# Editing a nanobody against a Thermotogae DNA-binding protein

The target, a DNA-binding protein from Thermotogae: MIYRETDDILFVRLDNHEDFYESLQKVLVDTGTKSGIVINGIGMLRDFELGWFNIQCTRYEKKRYSMPHELLSLQGNIALKNGEIFIHLHASLAGPSNEAFGGHLFGGAVCNTAEIFILKTPGLSLKRGEGELFNPLI

The starting nanobody: QVQLVESGGGLVQAGGSLRLSCVVSGSISSSTRVGWYRQAPGKQRELVAAIGMRGTTQYVDSVKGRFTISKDNAKKTVYLQMNSLKPEDTADYFCNLRSYHSDEDNVWGQGTQVTVSS

The predicted pose of the binder on its target:
Amino acid sequence: MIYRETDDILFVRLDNHEDFYESLQKVLVDTGTKSGIVINGIGMLRDFELGWFNIQCTRYEKKRYSMPHELLSLQGNIALKNGEIFIHLHASLAGPSNEAFGGHLFGGAVCNTAEIFILKTPGLSLKRGEGELFNPLI
Amino acid sequence: QVQLVESGGGLVQAGGSLRLSCVVSGSISSSTRVGWYRQAPGKQRELVAAIGMRGTTQYVDSVKGRFTISKDNAKKTVYLQMNSLKPEDTADYFCNLRSYHSDEDNVWGQGTQVTVSS
Repeated sequence: MIYRETDDILFVRLDNHEDFYESLQKVLVDTGTKSGIVINGIGMLRDFELGWFNIQCTRYEKKRYSMPHELLSLQGNIALKNGEIFIHLHASLAGPSNEAFGGHLFGGAVCNTAEIFILKTPGLSLKRGEGELFNPLI
Repeated sequence: QVQLVESGGGLVQAGGSLRLSCVVSGSISSSTRVGWYRQAPGKQRELVAAIGMRGTTQYVDSVKGRFTISKDNAKKTVYLQMNSLKPEDTADYFCNLRSYHSDEDNVWGQGTQVTVSS
């Protein structure tokens, strides 16, 4: 991976075969980015997992996708949870049919590239609080 | 269900070494990390070191260069090699498995005590 930053913007490029979350986490730690907004991300993922939260079961239902898919959109936020960086992301992806689908991004490997832009928000000092079903942003 | 079992704690003189082990059993999702945390008497539990499923490591500054986190995937074990131990390293050490991105998979071990004497 590589990254470049301005006062407000962090650009991250993740490379082929890199683990999406481990590599992104490393950049956030190395740059001290503890609060932010993931503006967008495009590229390709493979071996990725998407989920939706089943309210009745109070659990995520997850699906794993082994084949490469286009990463059409990536949005979310970066905050501290118990003093540690916590990355909350939703993604939209498309396969060979170009039909889009998405969910909570649970993981994946970068296929070809992933290009991510982050707005740094140190003045907000975003944190995860306590909630009934999940820890909300505060 | 995931379970974590720590071992390797004990009494050691300042300047000595210990190796902690965390055995992980059960099914693990791909986007988690295993961390070593410590809690001294009357203090908050703090991160010491963490390792991701693909081997990416993180350390707090106070242990950098002295402690090494590693894993053995075949044994499903995460190690904390602690060298050049100081009295301020005295604490209960806990293994934690946790997600980068969700509130799922937040599991703690029972802990193992480390005492560093002068």

The site on the target spans a helix bearing Y21, E22 and K26, strands bearing Y60, K62, E84, I87, H104 and F106, and nearby loops. Each chain is numbered sequentially, without an antibody numbering scheme. Edited positions belong to the binder, and the residues they touch belong to the target.

All structures and effects here come from prediction, and real binding may differ. Each candidate is built on and compared with the baseline, the best design so far.

## 1. What does H101T do?

H101 sits in CDR3, and its contacts are unknown because the starting design cannot be placed reliably. With threonine, predicted binding is much stronger, and this candidate becomes the baseline. T101 hydrogen-bonds to Y21, H104 and the I87 backbone, packs against Y21 and F106, and bonds to H104 through its own backbone. A compact side chain offering both hydroxyl and methyl probably suits this polar yet aromatic spot.

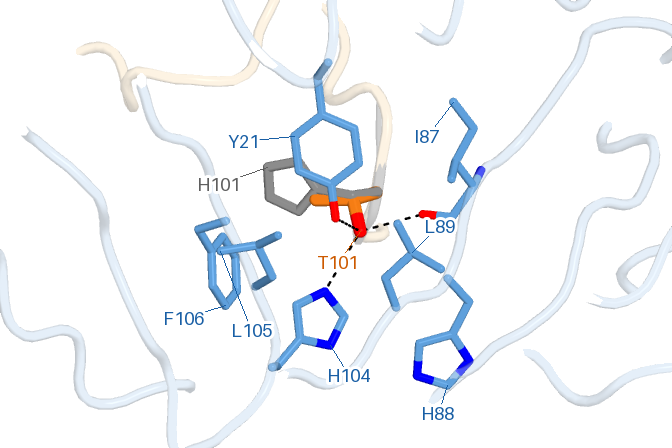
H101T (old side chain gray, new orange) among target Y21, I87, H104 and F106 (blue). In every panel, a dashed line is a polar contact in that particular model; only those that persist from model to model count as bonds in the text.

## 2. How do S31T, G52Y, Y100T and T101W fare together?

In CDR1, S31 bonds to the backbone of F106 and G107; in CDR2, G52 grazes E22. Y100 rests against Y21, E22 and Q25 and pairs backbones with I87, beside T101's network. Predicted affinity is far lower. No reliable pose remains, so no single edit can be blamed.

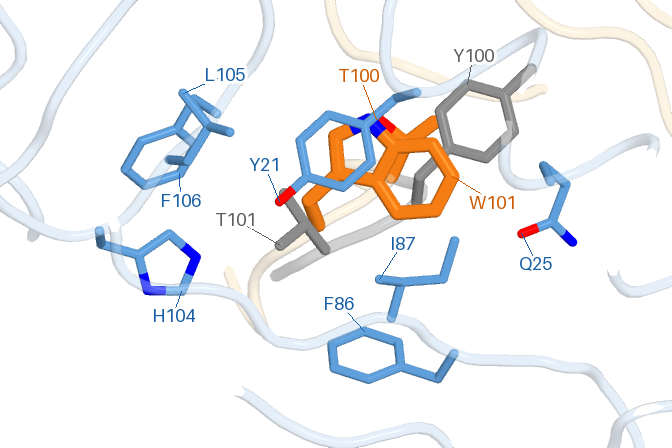
T101W and Y100T with target Y21, Q25, I87 and F106.

## 3. What about M53A, R54A, T56S and T101N?

The backbones of CDR2's M53, R54 and T56 all bond to E22. R54 also reaches H17 and D19, T56 touches K26, and T101 holds its network. This candidate is predicted to bind much more weakly. A53 loses its E22 bond, the H17, D19 and K26 contacts go, and N101 lacks threonine's bonds to Y21 and I87. Both loops may contribute.

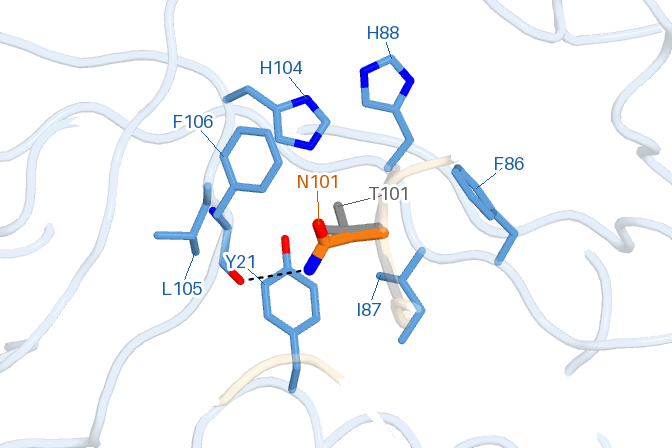
T101N with target Y21, I87, H104 and F106.

## 4. Does S29D matter?

S29, in CDR1, only brushes K62. Predicted affinity is essentially unchanged, and the baseline stays. D29 forms a salt bridge with K62 but also approaches the negative E49, so attraction and repulsion may cancel.

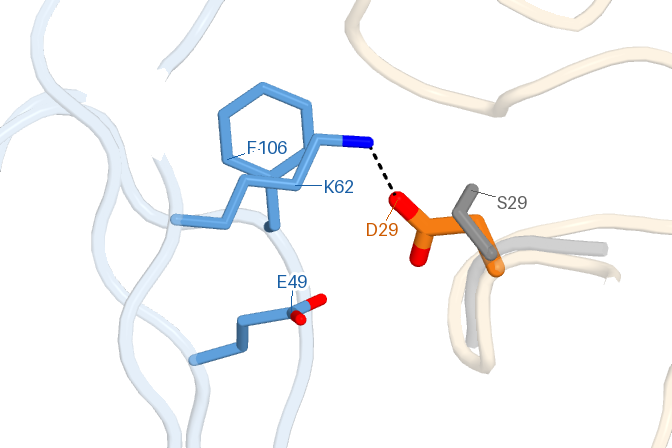
S29D with target E49 and K62.

## 5. What follows from T101E?

T101's side chain bonds to Y21, H104 and the I87 backbone. Glutamate is expected to reduce affinity sharply. It keeps the aromatic packing and the backbone bond to H104, but the side-chain bonds vanish, as does binder R54's packing on E22. A longer carboxylate that cannot donate hydrogen bonds seems a poor substitute for the hydroxyl.

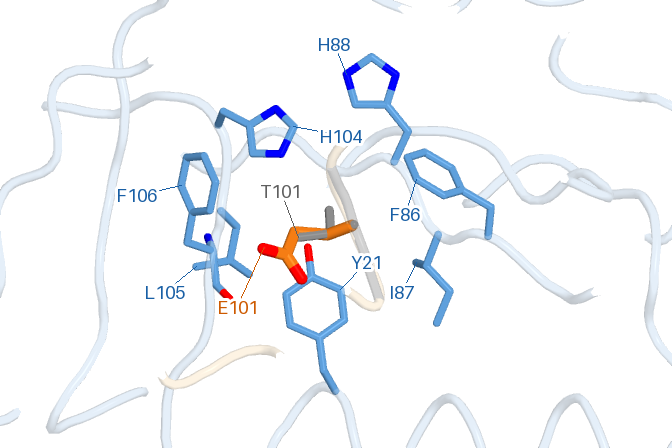
T101E with target Y21, I87, H104 and F106.

## 6. How does S30N fare?

S30, in CDR1, hydrogen-bonds to E49. Predicted binding stays about level, so serine is retained. N30 gives up that bond and just reaches R64, suggesting that the E49 contact contributes little.

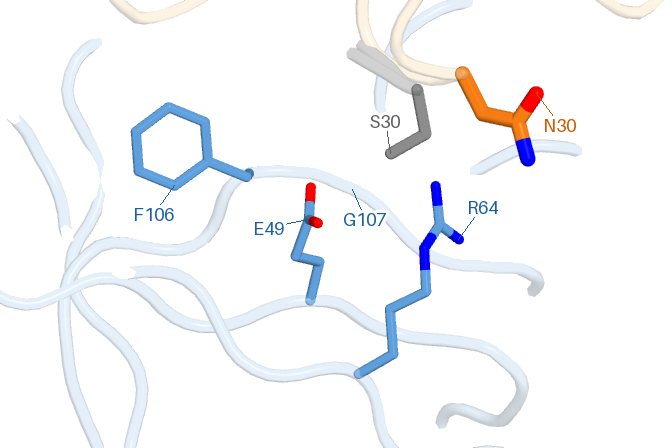
S30N with target E49 and R64.

## 7. What do G55S, T56R, R98K and S102F do?

G55 and T56 bond to E22. In CDR3, R98 forms a salt bridge with E84 and S102 leans on F106. The set is expected to reduce affinity greatly. F102 gains broad packing, including Y60, F86 and F134, but S55 and R56 lose the E22 bonds, K98 loses the bridge, and binder Y37 lets go of E84. The added packing apparently cannot replace these polar anchors.

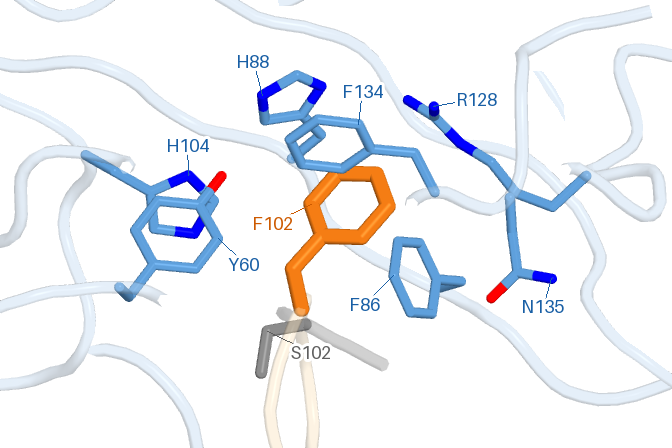
S102F with target Y60, F86, H104 and F134.

## 8. What happens with S30N, R33W, R98N and T101D?

S30 bonds to E49, R33 (CDR1) and R98 both bridge to E84, and T101 ties into Y21, I87 and H104. Predicted binding is far weaker, and the model finds no dependable pose. Removing the positive charges around E84 and threonine's hydroxyl could each matter; S30N alone made little difference.

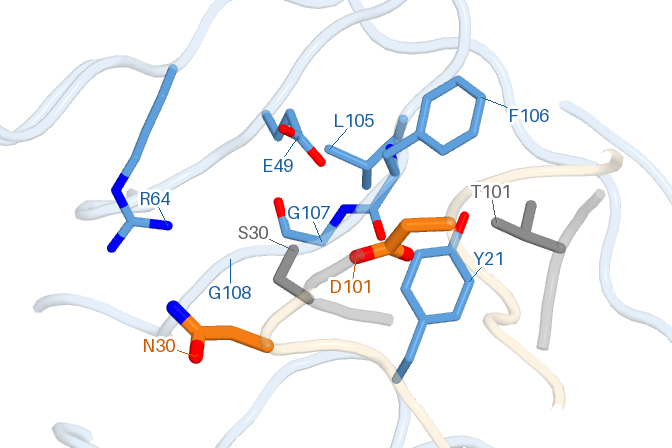
T101D and S30N, overlaid on the baseline's pose, with target Y21, E49, R64 and F106.

## 9. What is the effect of G52P?

G52 lies just before the E22-binding stretch of CDR2 and makes only glancing contact with E22. With proline, predicted affinity falls steeply. The pose becomes uncertain, perhaps because this position needs glycine's small size or backbone freedom.

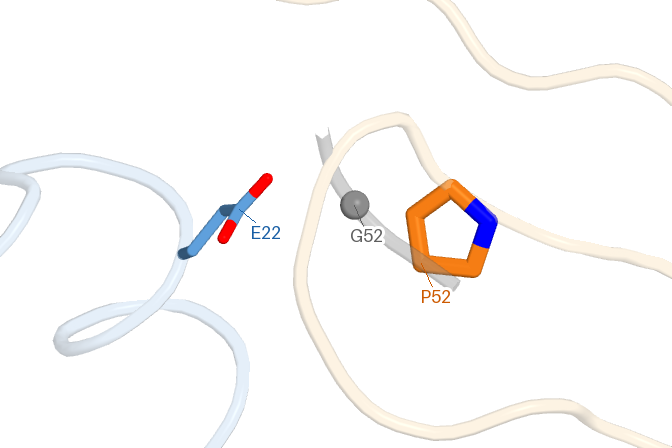
G52P with target E22.

## 10. How does Y100M compare?

Y100 lies against Y21, E22 and Q25 and pairs backbones with I87. The methionine version is predicted to bind far more weakly. M100 keeps those contacts and binder D103 gains F134, yet neighboring T101 loses its side-chain hydrogen bonds. The rigid ring may help hold threonine in position.

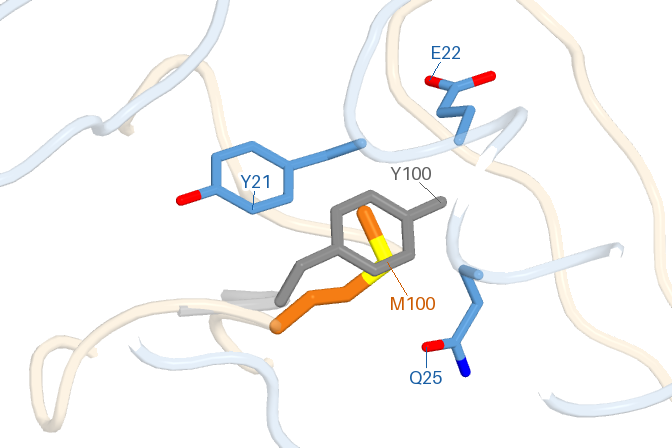
Y100M with target Y21, E22 and Q25.

## 11. And G52R?

G52 sits at the edge of contact with the acidic E22. Arginine is expected to reduce affinity severely. Despite the complementary charge, no convincing pose emerges, again suggesting little tolerance for a side chain here.

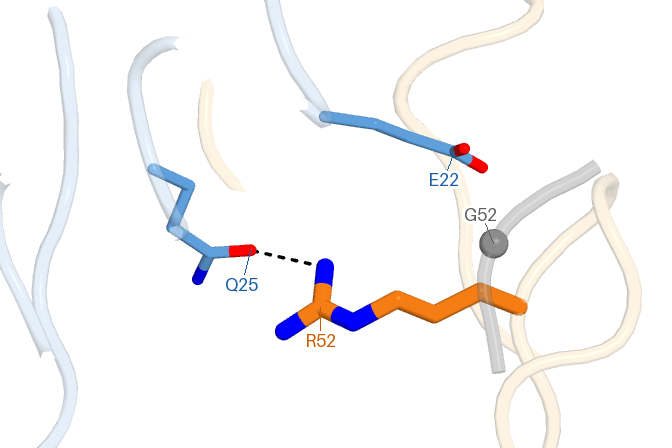
G52R with target E22 and Q25.

## 12. What comes of G52D, T56N, T101N and D103N?

G52 and T56 adjoin E22, T101 bonds to Y21, I87 and H104, and CDR3's D103 bridges to K81 and bonds to N135. Predicted binding is much weaker. The complex cannot be modelled with confidence; replacing G52 or T101 might suffice, but this candidate cannot separate the edits.

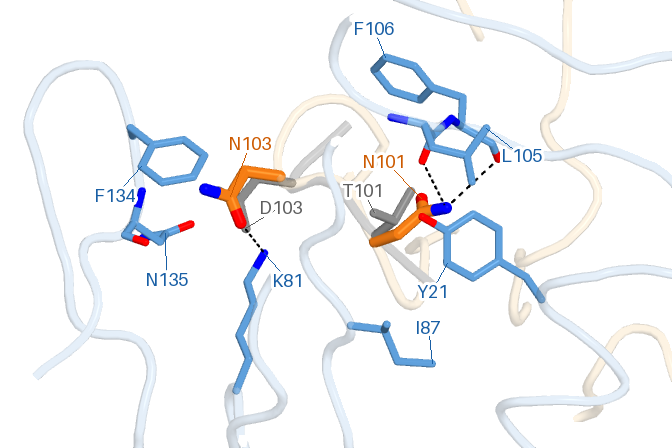
T101N and D103N with target Y21, K81, I87 and N135.

## 13. What does T101I change?

T101 combines packing on Y21 and F106 with hydrogen bonding. Predicted affinity is far lower with isoleucine, and the binder's placement becomes unreliable. Isoleucine shares threonine's branching but is larger and has no hydroxyl, so branching alone appears insufficient.

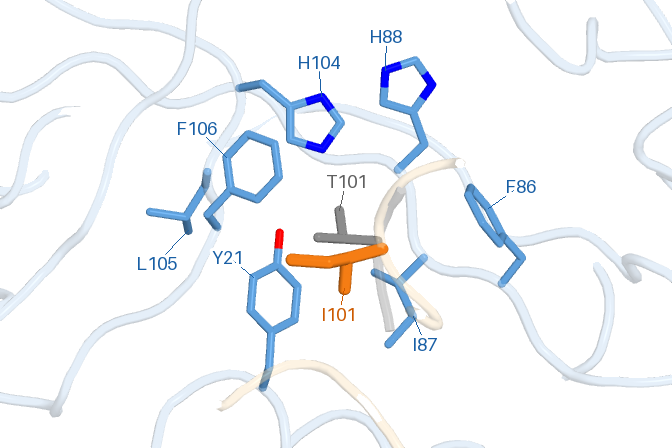
T101I with target Y21, I87, H104 and F106.

## 14. How does T101S compare?

T101 touches F106 as well as bonding to Y21, I87 and H104. Serine is predicted to bind more weakly, though the drop is smaller than with glutamate or isoleucine. S101 loses the F106 packing, and its side chain bonds to the target's L105 backbone instead. Threonine's methyl probably both packs and aims the hydroxyl.

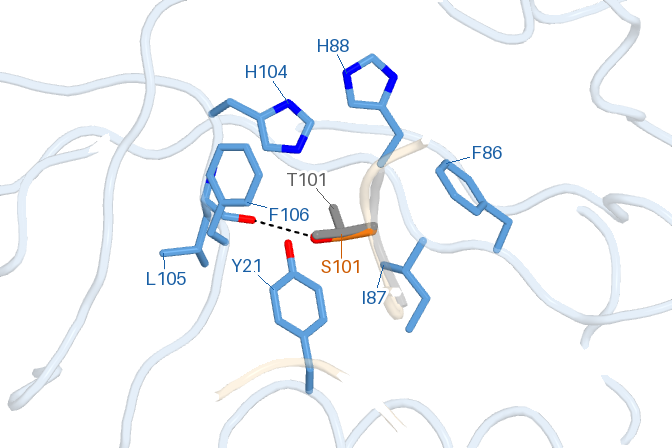
T101S with target Y21, H104, L105 and F106.

## 15. What do M53L, R54K, T56I and E104Q do together?

M53, R54 and T56 hold E22 through their backbones, with T56 adding a side-chain bond. The binder's E104, in CDR3, lies against Y60 and bridges to K62. The combination is expected to enhance affinity, and all four edits enter the baseline.

The backbone bonds to E22 survive, and I56 packs on E22 and K26 without the side-chain bond. Q104 contacts R59 and bonds to the Y60 backbone, while binder D105 takes over the K62 bridge and binder S31 gains Y21. Some contacts, including those to H17 and V29, go. The rearrangement may fit better overall, but no edit can be singled out.

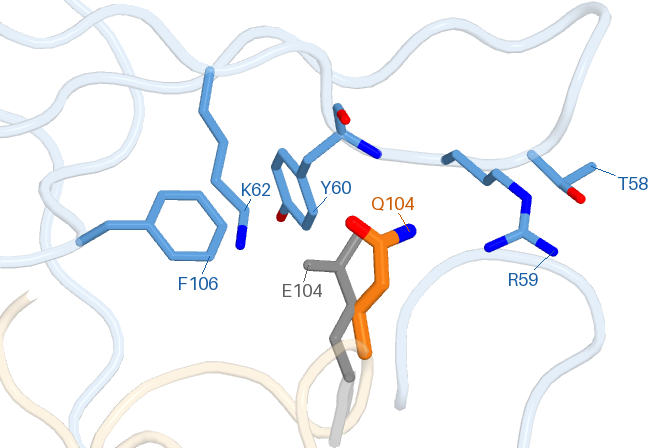
E104Q with target R59, Y60 and K62.

## 16. What is the effect of S31G?

In this baseline, S31 hydrogen-bonds to D19 and packs against Y21. With glycine, the design is predicted to bind more tightly and becomes the baseline. G31 itself only skims the target, but binder S30 now bonds to D19 and the G108 backbone. Glycine plausibly lets CDR1 settle into a better position.

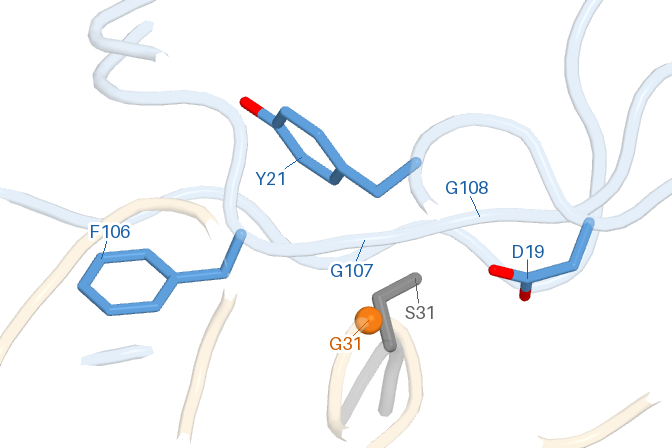
S31G with target D19, Y21, G107 and G108.

## 17. How do S30H, I56K, S102I and D103Y fare?

S30 bonds to D19 and G108, I56 packs on E22 and K26, S102 touches F106, and D103 bridges to K81. Predicted affinity is lower, so the baseline stands. All four replacements find new partners, including a K56 salt bridge with E18. However, the G108 bond and K81 bridge disappear, and T101 loses its bond to Y21 and its backbone bond to H104. Bulkier neighbors may be displacing threonine.

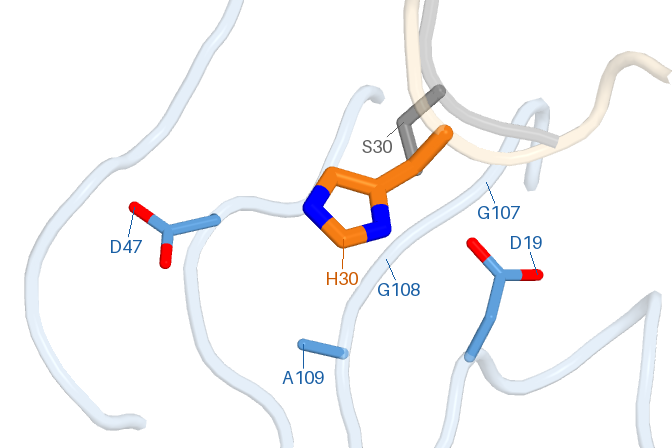
S30H with target D19, G107, G108 and A109.

## 18. What does T101W do alone?

T101 sits between Y21, I87, H104 and F106, hydrogen-bonding to all but F106. Predicted binding is much weaker with tryptophan, which is not kept. W101 packs against Y21, Y60, H104 and F106 but makes no hydrogen bonds. Binder S102 and Q104 lose contacts, and D103 nears the like-charged E130. The large ring probably pushes CDR3 out of place.

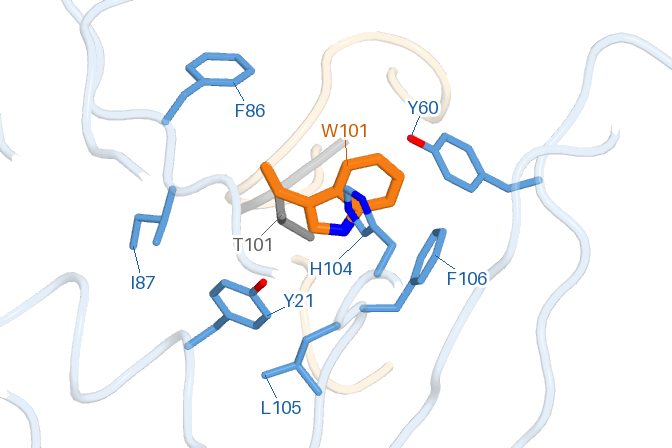
T101W with target Y21, Y60, H104 and F106.

## What the target wants

The best design comes from candidate 16 and carries S31G, M53L, R54K, T56I, H101T and E104Q. Its interface is modelled with confidence, and its predicted affinity is far higher than the start's.

Its sequence: QVQLVESGGGLVQAGGSLRLSCVVSGSISSGTRVGWYRQAPGKQRELVAAIGLKGITQYVDSVKGRFTISKDNAKKTVYLQMNSLKPEDTADYFCNLRSYTSDQDNVWGQGTQVTVSS

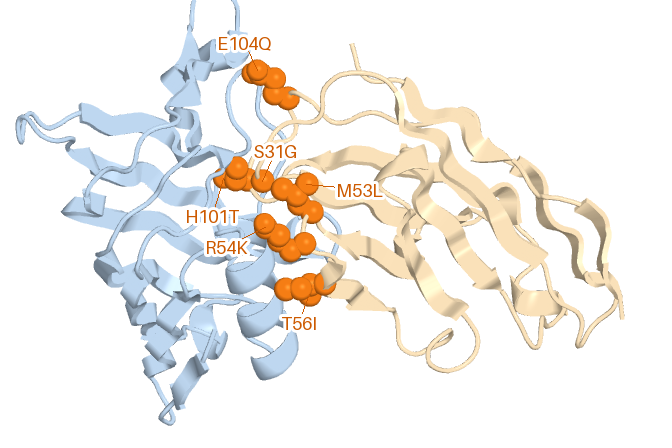
The final complex, with the target pale blue, the binder pale orange and side chains that differ from the start as orange spheres.

Above all, the predictions favor threonine at binder position 101, where a hydroxyl and a methyl meet target Y21, I87, H104 and F106. Every alternative tried fares worse. Beside it, they favor tyrosine at 100, lying against the target's helix.

In CDR2, they favor glycine at 52 and a backbone from 53 to 56 that bonds to target E22; leucine, lysine, glycine and isoleucine serve there. In CDR1, glycine at 31 accompanies S30's bonds to target D19 and G108.

The modelled interface also pairs charges: binder R33 and R98, helped by framework Y37, hold target E84, while binder D103 and D105 meet target K81 and K62. Binder Q104 bonds to the target's Y60 backbone. These roles are less certain, since none is tested by a lone edit.

The predictions argue against replacing G52, Y100 or T101, against adding bulk at the expense of existing hydrogen bonds, and against counting on a new salt bridge beside a like charge.